Serial Mutation of a Minibinder Directed at a RelE/ParE Family Toxin

The target was a type II toxin-antitoxin system RelE/ParE family toxin from *Nocardiopsis rhodophaea*, in the following sequence: MSDDNPIVYHVAYDSLARKELSRLDKSSARRVHAAVLALAKDPRPRGCRQLKGYPGMWRSRVGGYRVVYRIDDGRLTVLALRVAHRREVFRKY

The starting design was a 90-residue minibinder: SKEDEKAVKEFMKELKKEEPLSEGEKIERVLKRAEKNKGLRKLLKKEIKNIKAIADKDDYKGFDEDDRNMMINMVVAMKILEKYGLLPKQ

Co-folded model of the target and the binder:
């Protein structure tokens, strides 16, 4: 019986996301980091959203921040790509 | 135009010489270069149009405009980098 064997993903930060995390105040950084680590056991937590057009790219919200991450189900990995404040404005093309 | 295509290829060669860069750093380079590279801006706009043509309305439900812009820009930049061999294929 293998249906009760939990799947655990390896979680890592992209260099950019790590830099962005280091810019947050300590309490926000701890909240975001805890949420990112939790992706190891639940890579698609409640409230996450996927954007169609690129497989495996997801966004989750942690307080006033957005964490953009990639899930690779084949390799069982999660890569946090961005940590951005929800009020940060992004260019519209 | 061929001038626009050449400018994009030159940027990609420049970016490849800058390695090692992380996936996020490459994405940032693409989006920043688009401020002054007309060919790259055109390519971004084309790829955004392509994504919107295949997404349904529910794919954007619950995103505010800045979330959508951030996500779309990142996805498109990644698709462009993958096309030029600067990120692994998915």
């Amino acid at each position: 019986m293998s249906d009760d064997n939990p799947i655990v993903y390896h979680v890592a930060y992209d260099s950019l996301a790590r830099k962005e995390l280091s810019r947050l105040d300590k309490s926000s950084a701890r909240r975001v980091h805890a949420a990112v680590l939790a992706l190891a056991k639940d890579p698609r937590p409640r409230g996450c959203r996927q954007l169609k057009g690129y497989p495996g790219m997801w966004r989750s919200r942690v307080g006033g921040y957005r964490v953009v991450y990639r899930i690779d189900d084949g390799r069982l990995t999660v890569l946090a790509l961005r940590v951005a404040h929800r009020r940060e404005v992004f260019r519209k093309y | 135009s061929k001038e626009d295509e050449k400018a994009v290829k030159e940027f990609m060669k420049e970016l490849k010489k800058e390695e090692p860069l992380s996936e996020g750093e490459k994405i940032e380079r693409v989006l920043k270069r688009a401020e002054k590279n007309k060919g790259l801006r055109k390519l971004l706009k084309k790829e955004i149009k392509n994504i919107k043509a295949i997404a349904d309305k529910d794919d954007y439900k619950g995103f505010d405009e800045d979330d959508r812009n951030m996500m779309i820009n990142m996805v498109v930049a990644m698709k462009i980098l993958e096309k030029y061999g600067l990120l692994p294929k998915q």

All structures were predicted, and whether a mutation strengthened, weakened or left binding unchanged was likewise decided by computation, not by experiment.

Trial 1 introduced p.Glu28Asp + p.Leu44Phe into the starting design. The modelled interface improved, and both mutations were carried forward. Residue 28, on the binder's second helix, lay against Leu16 of a target helix both as glutamate and as the shorter aspartate, which kept the negative charge. Leu44, on the third helix, had rested against the target's Tyr93, whereas Phe44 made no lasting contact. The binder's Leu31 also lost a backbone hydrogen bond to Tyr93. The contacts therefore do not explain the gain, and neither mutation can be credited alone.

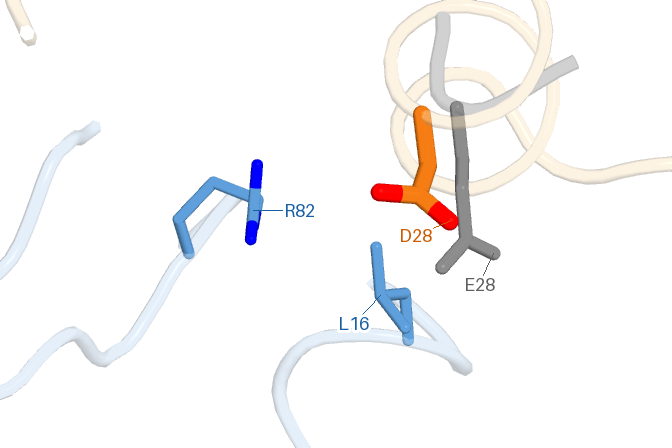
Close-up of p.Glu28Asp, with the old side chain in gray, the new one in orange and target residues Leu16 and Arg82 in blue. These views use one predicted model apiece and draw its polar contacts as dashes; only those that persist from model to model count as bonds in the text.

Trial 2 tested p.Ser22Pro + p.Met74Ala. The modelled interface deteriorated severely, and the best design so far was retained. Ser22, in the loop before the second helix, had hydrogen-bonded to the target's Asp14 and Ser15. Met74, on the fourth helix, had covered Val68 and Arg82 on the target's strands. The variant had no reliable predicted placement, so its new contacts could not be read. Proline cannot offer the hydroxyl of serine, and alanine is much smaller than methionine; either loss may have contributed, but the pair was not separated.

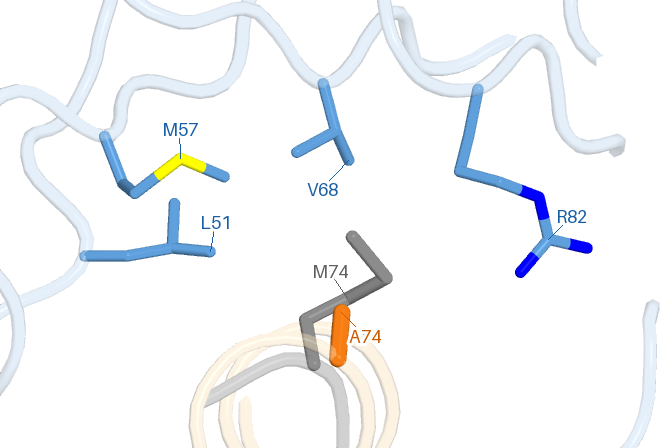
Close-up of p.Met74Ala, laid onto the earlier design's pose, with target residues Leu51, Met57, Val68 and Arg82.

Trial 3 placed two tryptophans, p.Gly24Trp + p.Met70Trp, in the best design so far. A severe deterioration of the modelled interface followed, and neither was kept. Gly24, on the second helix, had formed a backbone hydrogen bond to the target's Asp14. Met70, on the fourth, had nestled among Arg59, Arg66, Val68 and Phe90. Again the prediction gave no trustworthy arrangement of the two proteins. The bulk of tryptophan was probably hard to accommodate, though this trial could not show at which position.

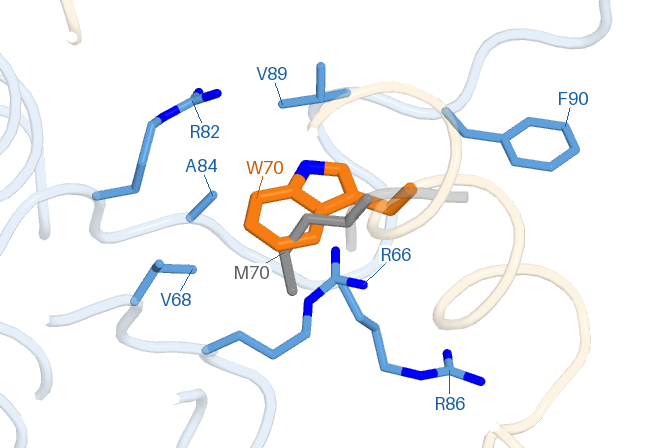
Close-up of p.Met70Trp, with target residues Arg66, Val68, Arg82, Ala84, Arg86, Val89 and Phe90.

Trial 4 changed only the glycine, as p.Gly24Asn. On its own, this mutation made the modelled interface deteriorate severely, and glycine was restored. The parent's backbone hydrogen bond to Asp14 could no longer be relied upon, because no dependable pose was predicted. Asparagine is polar and far smaller than tryptophan, so the likelier difficulty was the presence of a side chain at all where glycine has none.

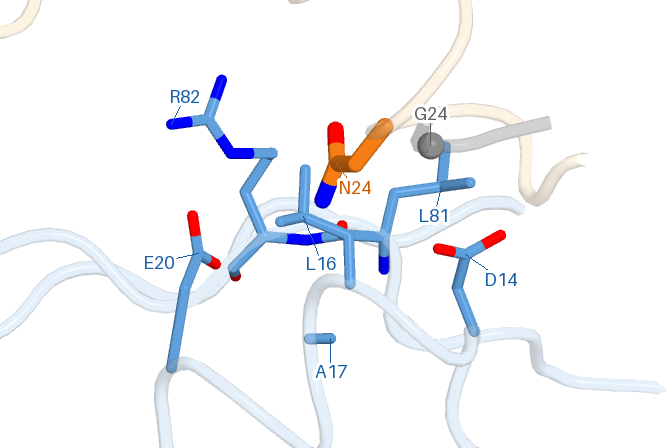
Close-up of p.Gly24Asn, laid onto the earlier design's pose, with target residues Asp14, Leu16, Ala17, Glu20, Leu81 and Arg82.

Trial 5 combined p.Leu31Phe + p.Glu82Phe. The modelled interface became worse, and the best design so far stood. On the second helix, Leu31 had only grazed the target's Arg82 and Phe90; Phe31 made similarly slight contact with Arg82 and Tyr93. On the fourth helix, residue 82 lay against Tyr54 before and after. Elsewhere, the binder's Asp28 left Leu16 and its Asp67 lost a salt bridge with Arg61. The added aromatic surface apparently brought too little new contact to offset these losses, which cannot be assigned to one mutation.

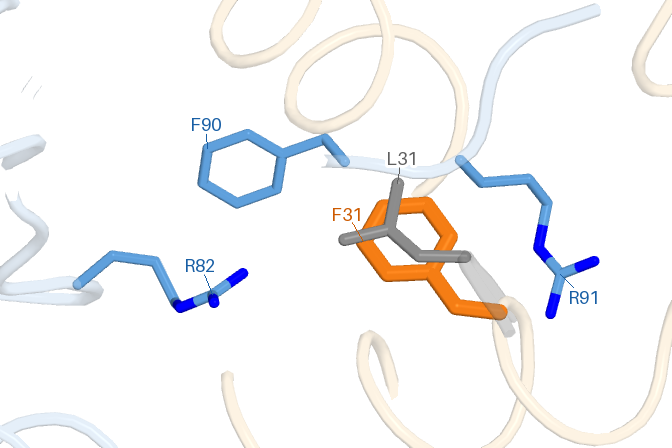
Close-up of p.Leu31Phe, with target residues Arg82, Phe90 and Arg91.

Trial 6 tested p.Asp67Asn + p.Glu82Leu. It produced a severe deterioration of the modelled interface, so both were dropped. Asp67, on the fourth helix, had formed salt bridges with three target strand residues, Arg59, Arg61 and Arg66, while Glu82 had lain against Tyr54. No dependable pose emerged for the variant. Asparagine is close to aspartate in size but uncharged, so it could not have sustained those salt bridges; this is a plausible cause, although the leucine may also have contributed.

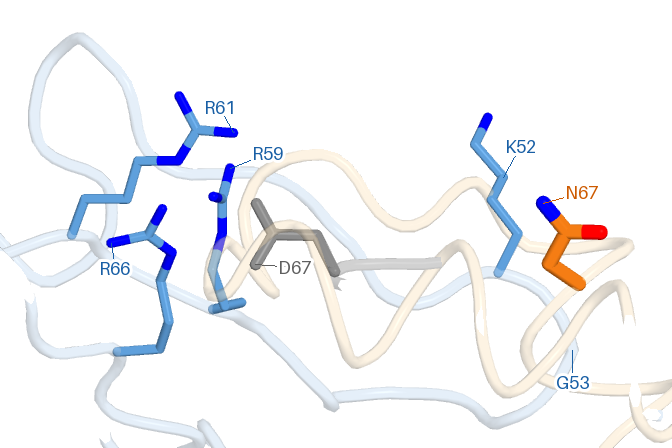
Close-up of p.Asp67Asn, laid onto the earlier design's pose, with target residues Lys52, Gly53, Arg59, Arg61 and Arg66.

Trial 7 examined p.Gly24Tyr + p.Glu82Val. The modelled interface again deteriorated severely, leaving the best design so far in place. Here the new contacts were visible: Tyr24 lay against the target's Asp14, Leu16 and Leu81, but the backbone hydrogen bond to Asp14 was gone. Val82 lost the contact with Tyr54. As with asparagine, the side chain at position 24 probably crowded the site, and the additional contact did not compensate. The contribution of Val82 remained unresolved.

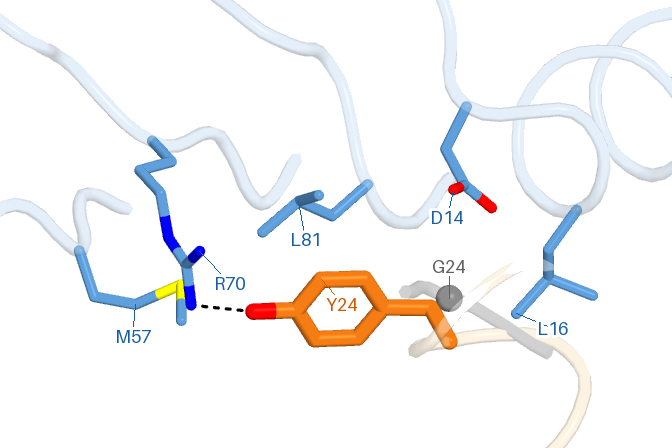
Close-up of p.Gly24Tyr, with target residues Asp14, Leu16, Met57, Arg70 and Leu81.

Trial 8 tested p.Met78Lys + p.Lys83Arg. The modelled interface was essentially unchanged, and the mutations were not adopted. Met78, on the fourth helix, had covered the target's Tyr54 and Met57; Lys78 instead sat near Arg70, a residue of like charge. Residue 83 had no lasting target contact in either form. Elsewhere, the binder's Glu23 now lay against Arg70, and Asp59 hydrogen-bonded to the backbone of Lys52. These gains may have balanced the lost methionine contacts.

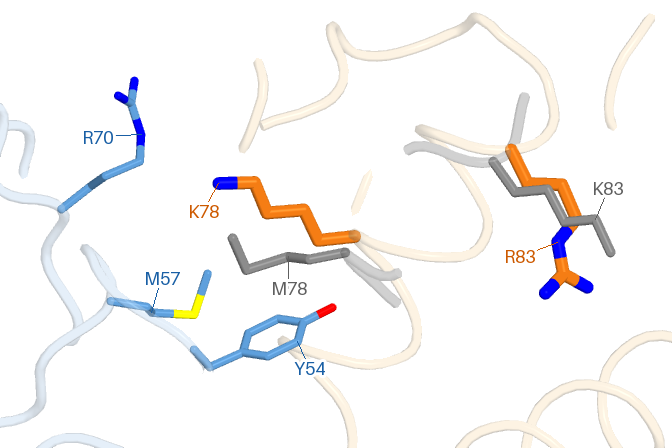
Close-up of p.Met78Lys and p.Lys83Arg, with target residues Tyr54, Met57 and Arg70.

Trial 9 paired p.Asp67Glu + p.Met70Phe. The modelled interface held steady, with no gain to carry forward. Glu67 preserved the salt bridges with the target's Arg59, Arg61 and Arg66. Phe70 still touched Val68 and Phe90 and reached Ala84, but gave up Arg59 and Arg66. The result is consistent with a need for negative charge at position 67 and with tolerance of a nonpolar aromatic ring at position 70.

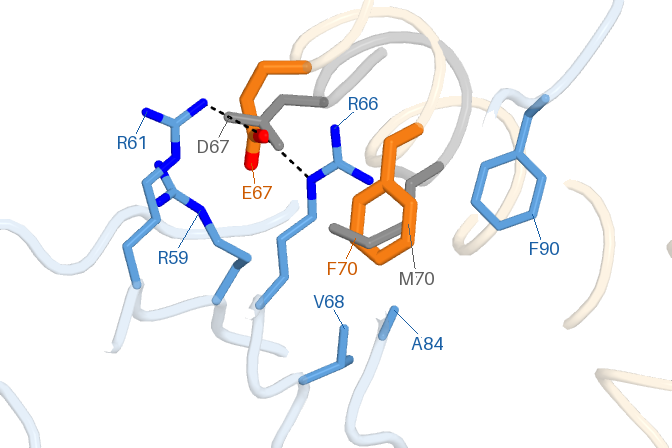
Close-up of p.Met70Phe and p.Asp67Glu, with target residues Arg59, Arg61, Arg66, Val68, Ala84 and Phe90.

Trial 10 made the single mutation p.Lys79Ser. The modelled interface deteriorated severely, and lysine was retained. Lys79, on the fourth helix, had lain along Tyr54 in a target loop. The variant had no reliable pose to compare. Serine is much shorter and lacks the positive charge, so it probably could not replace that contact with the tyrosine.

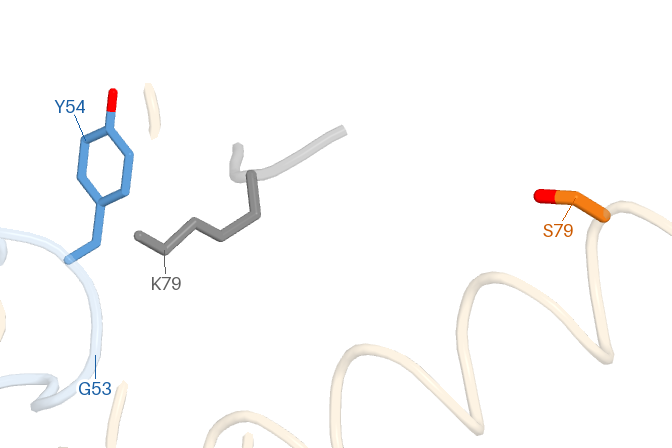
Close-up of p.Lys79Ser, laid onto the earlier design's pose, with target residues Gly53 and Tyr54.

Trial 11 introduced p.Tyr60Asp + p.Met78Arg. The modelled interface improved, and the two mutations joined the best design so far. In the loop before the fourth helix, Tyr60 had lain against the target's Lys52; Asp60 made only slight contact with Arg49, although their opposite charges suit each other. Arg78 exchanged the methionine's contacts with Tyr54 and Met57 for a place near the like-charged Arg70, which does not explain a gain. The binder's Phe63 also reached Leu51, and Asn69 hydrogen-bonded to the backbone of Arg91. The trial did not separate the two mutations.

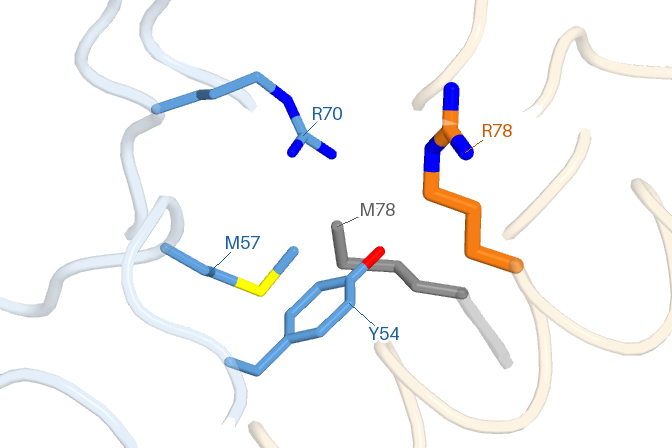
Close-up of p.Met78Arg, with target residues Tyr54, Met57 and Arg70.

Trial 12 altered the newly introduced arginine alone, as p.Arg78Ile. This caused a severe deterioration of the modelled interface, so Arg78 stayed. Its one noted contact had been the proximity to the target's Arg70, and the variant's pose was too uncertain to interpret. Nonpolar character alone is unlikely to have been the fault, since methionine had served here earlier. Isoleucine is shorter than methionine, lysine or arginine, and length may be what it lacked.

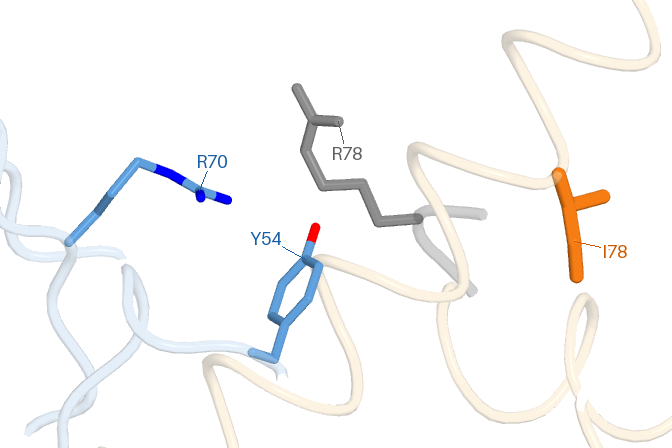
Close-up of p.Arg78Ile, laid onto the earlier design's pose, with target residues Tyr54 and Arg70.

Trial 13 tested p.Ile48Val + p.Asp67Tyr. The modelled interface deteriorated severely, and neither mutation was kept. On the third helix, Val48 still lay against the target's Tyr93, as Ile48 had. Tyr67 rested on Arg59, Arg66 and Val68 but formed none of the salt bridges that Asp67 had made with Arg59, Arg61 and Arg66. The loss of negative charge beside three arginines is the likelier cause, though the mutations were made together.

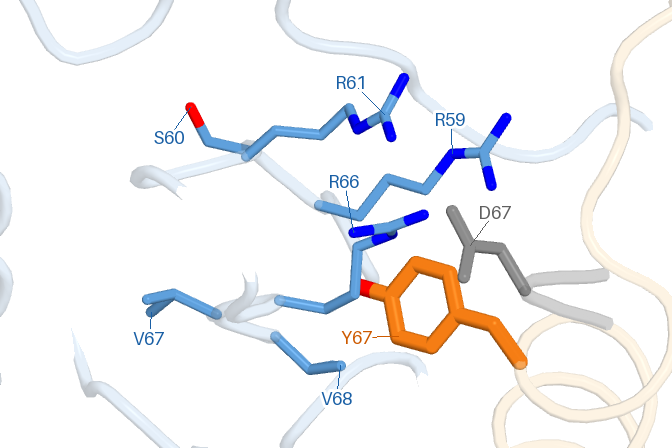
Close-up of p.Asp67Tyr, with target residues Arg59, Ser60, Arg61, Arg66, Val67 and Val68.

Trial 14 made the single mutation p.Val76Ala. The modelled interface improved, and alanine was carried forward. Residue 76, on the fourth helix, had no lasting target contact before or after. Elsewhere, the binder's Gly62 gained a backbone hydrogen bond to Arg49 and Phe63 reached Gln50, while Asn69 moved off Lys92. How a smaller side chain at position 76 would bring this about is not evident from the contacts.

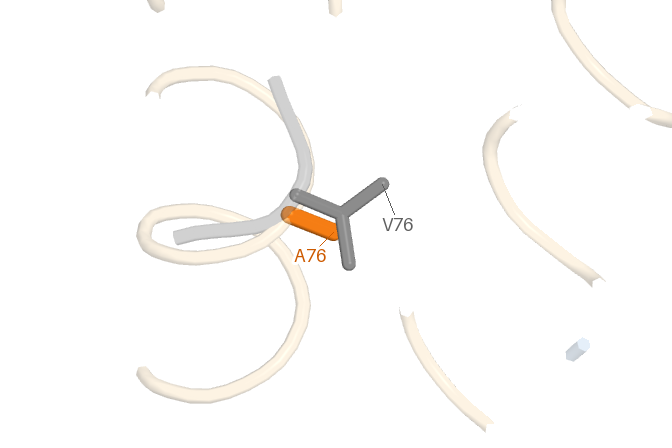
Close-up of p.Val76Ala, with no target residue near enough to be drawn.

Trial 15 tested p.Leu31Phe + p.Phe63Tyr. The modelled interface became worse, and both original residues were kept. Leu31 had lain against the target's Phe90; Phe31 instead formed a backbone hydrogen bond to Tyr93. In the loop before the fourth helix, Phe63 had covered Arg49, Gln50 and Leu51, but Tyr63 kept only Arg49. The added hydroxyl may have suited the nonpolar Leu51 less well, although Phe31 could equally have contributed.

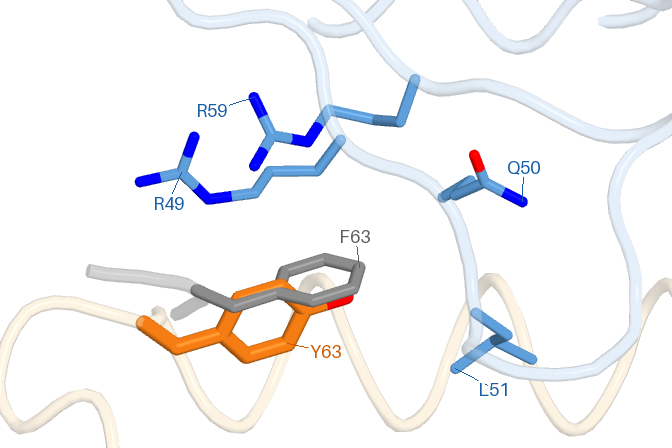
Close-up of p.Phe63Tyr, with target residues Arg49, Gln50, Leu51 and Arg59.

Trial 16 combined p.Gly24Asn + p.Gly62Asp. The modelled interface deteriorated severely, and the best design so far was unchanged. Asn24 hydrogen-bonded to the target's Asp14 and to the backbone of Leu81, while Asp62 formed a salt bridge with Arg49. Yet the backbone hydrogen bonds to Asp14 from Gly24 and Glu23 disappeared, as did the one from Ser22. Crowding by the side chain at position 24 remains a reasonable inference, since asparagine alone had also failed there in the predictions.

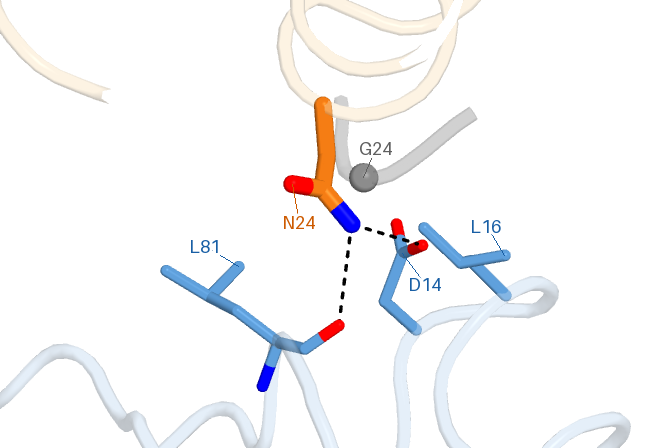
Close-up of p.Gly24Asn, with target residues Asp14, Leu16 and Leu81.

The best design overall was the one reached in Trial 14, carrying p.Glu28Asp + p.Leu44Phe + p.Tyr60Asp + p.Met78Arg + p.Val76Ala. Its modelled interface was far better than that of the starting design, and its pose was predicted with confidence: SKEDEKAVKEFMKELKKEEPLSEGEKIDRVLKRAEKNKGLRKLFKKEIKNIKAIADKDDDKGFDEDDRNMMINMVAARKILEKYGLLPKQ

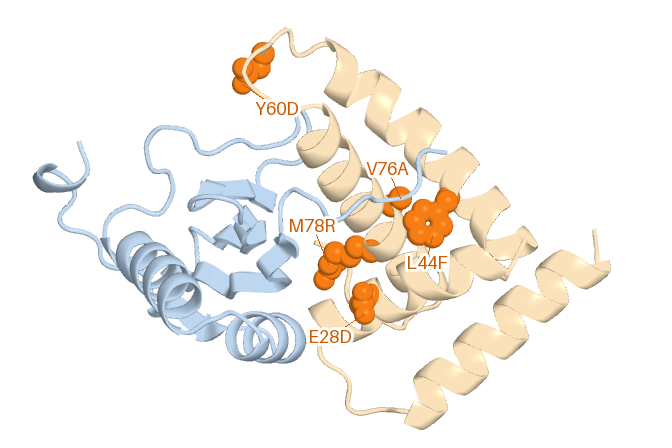
The whole final complex, with the target in pale blue, the binder in pale orange and the side chains that differ from the start as orange spheres.

For this target, the predictions favor a binder whose fourth helix carries much of the interface. Position 67 should be negatively charged to meet Arg59, Arg61 and Arg66: glutamate was tolerated, whereas the pairs containing asparagine or tyrosine fared badly. Position 70 calls for a nonpolar side chain near Val68 and Phe90; methionine and phenylalanine both served, while tryptophan was tested only beside a damaging change at position 24. Lys79 should be kept against Tyr54, and position 78 favors a long side chain over isoleucine.

On the second helix, Gly24 should remain glycine, because every replacement was predicted to be severely harmful, including asparagine alone. Ser22 and Glu23 complete the polar contacts with Asp14, although the only test of Ser22 was paired with a change at Met74. In the loop before the fourth helix, Phe63 appears worth keeping over Arg49, Gln50 and Leu51, and an aspartate at position 60 can meet Arg49. Phenylalanine at position 31 is best avoided, with some doubt, since both pairs containing it were worse. The gain from alanine at position 76 is a reminder that a residue without target contacts can still matter in the predictions.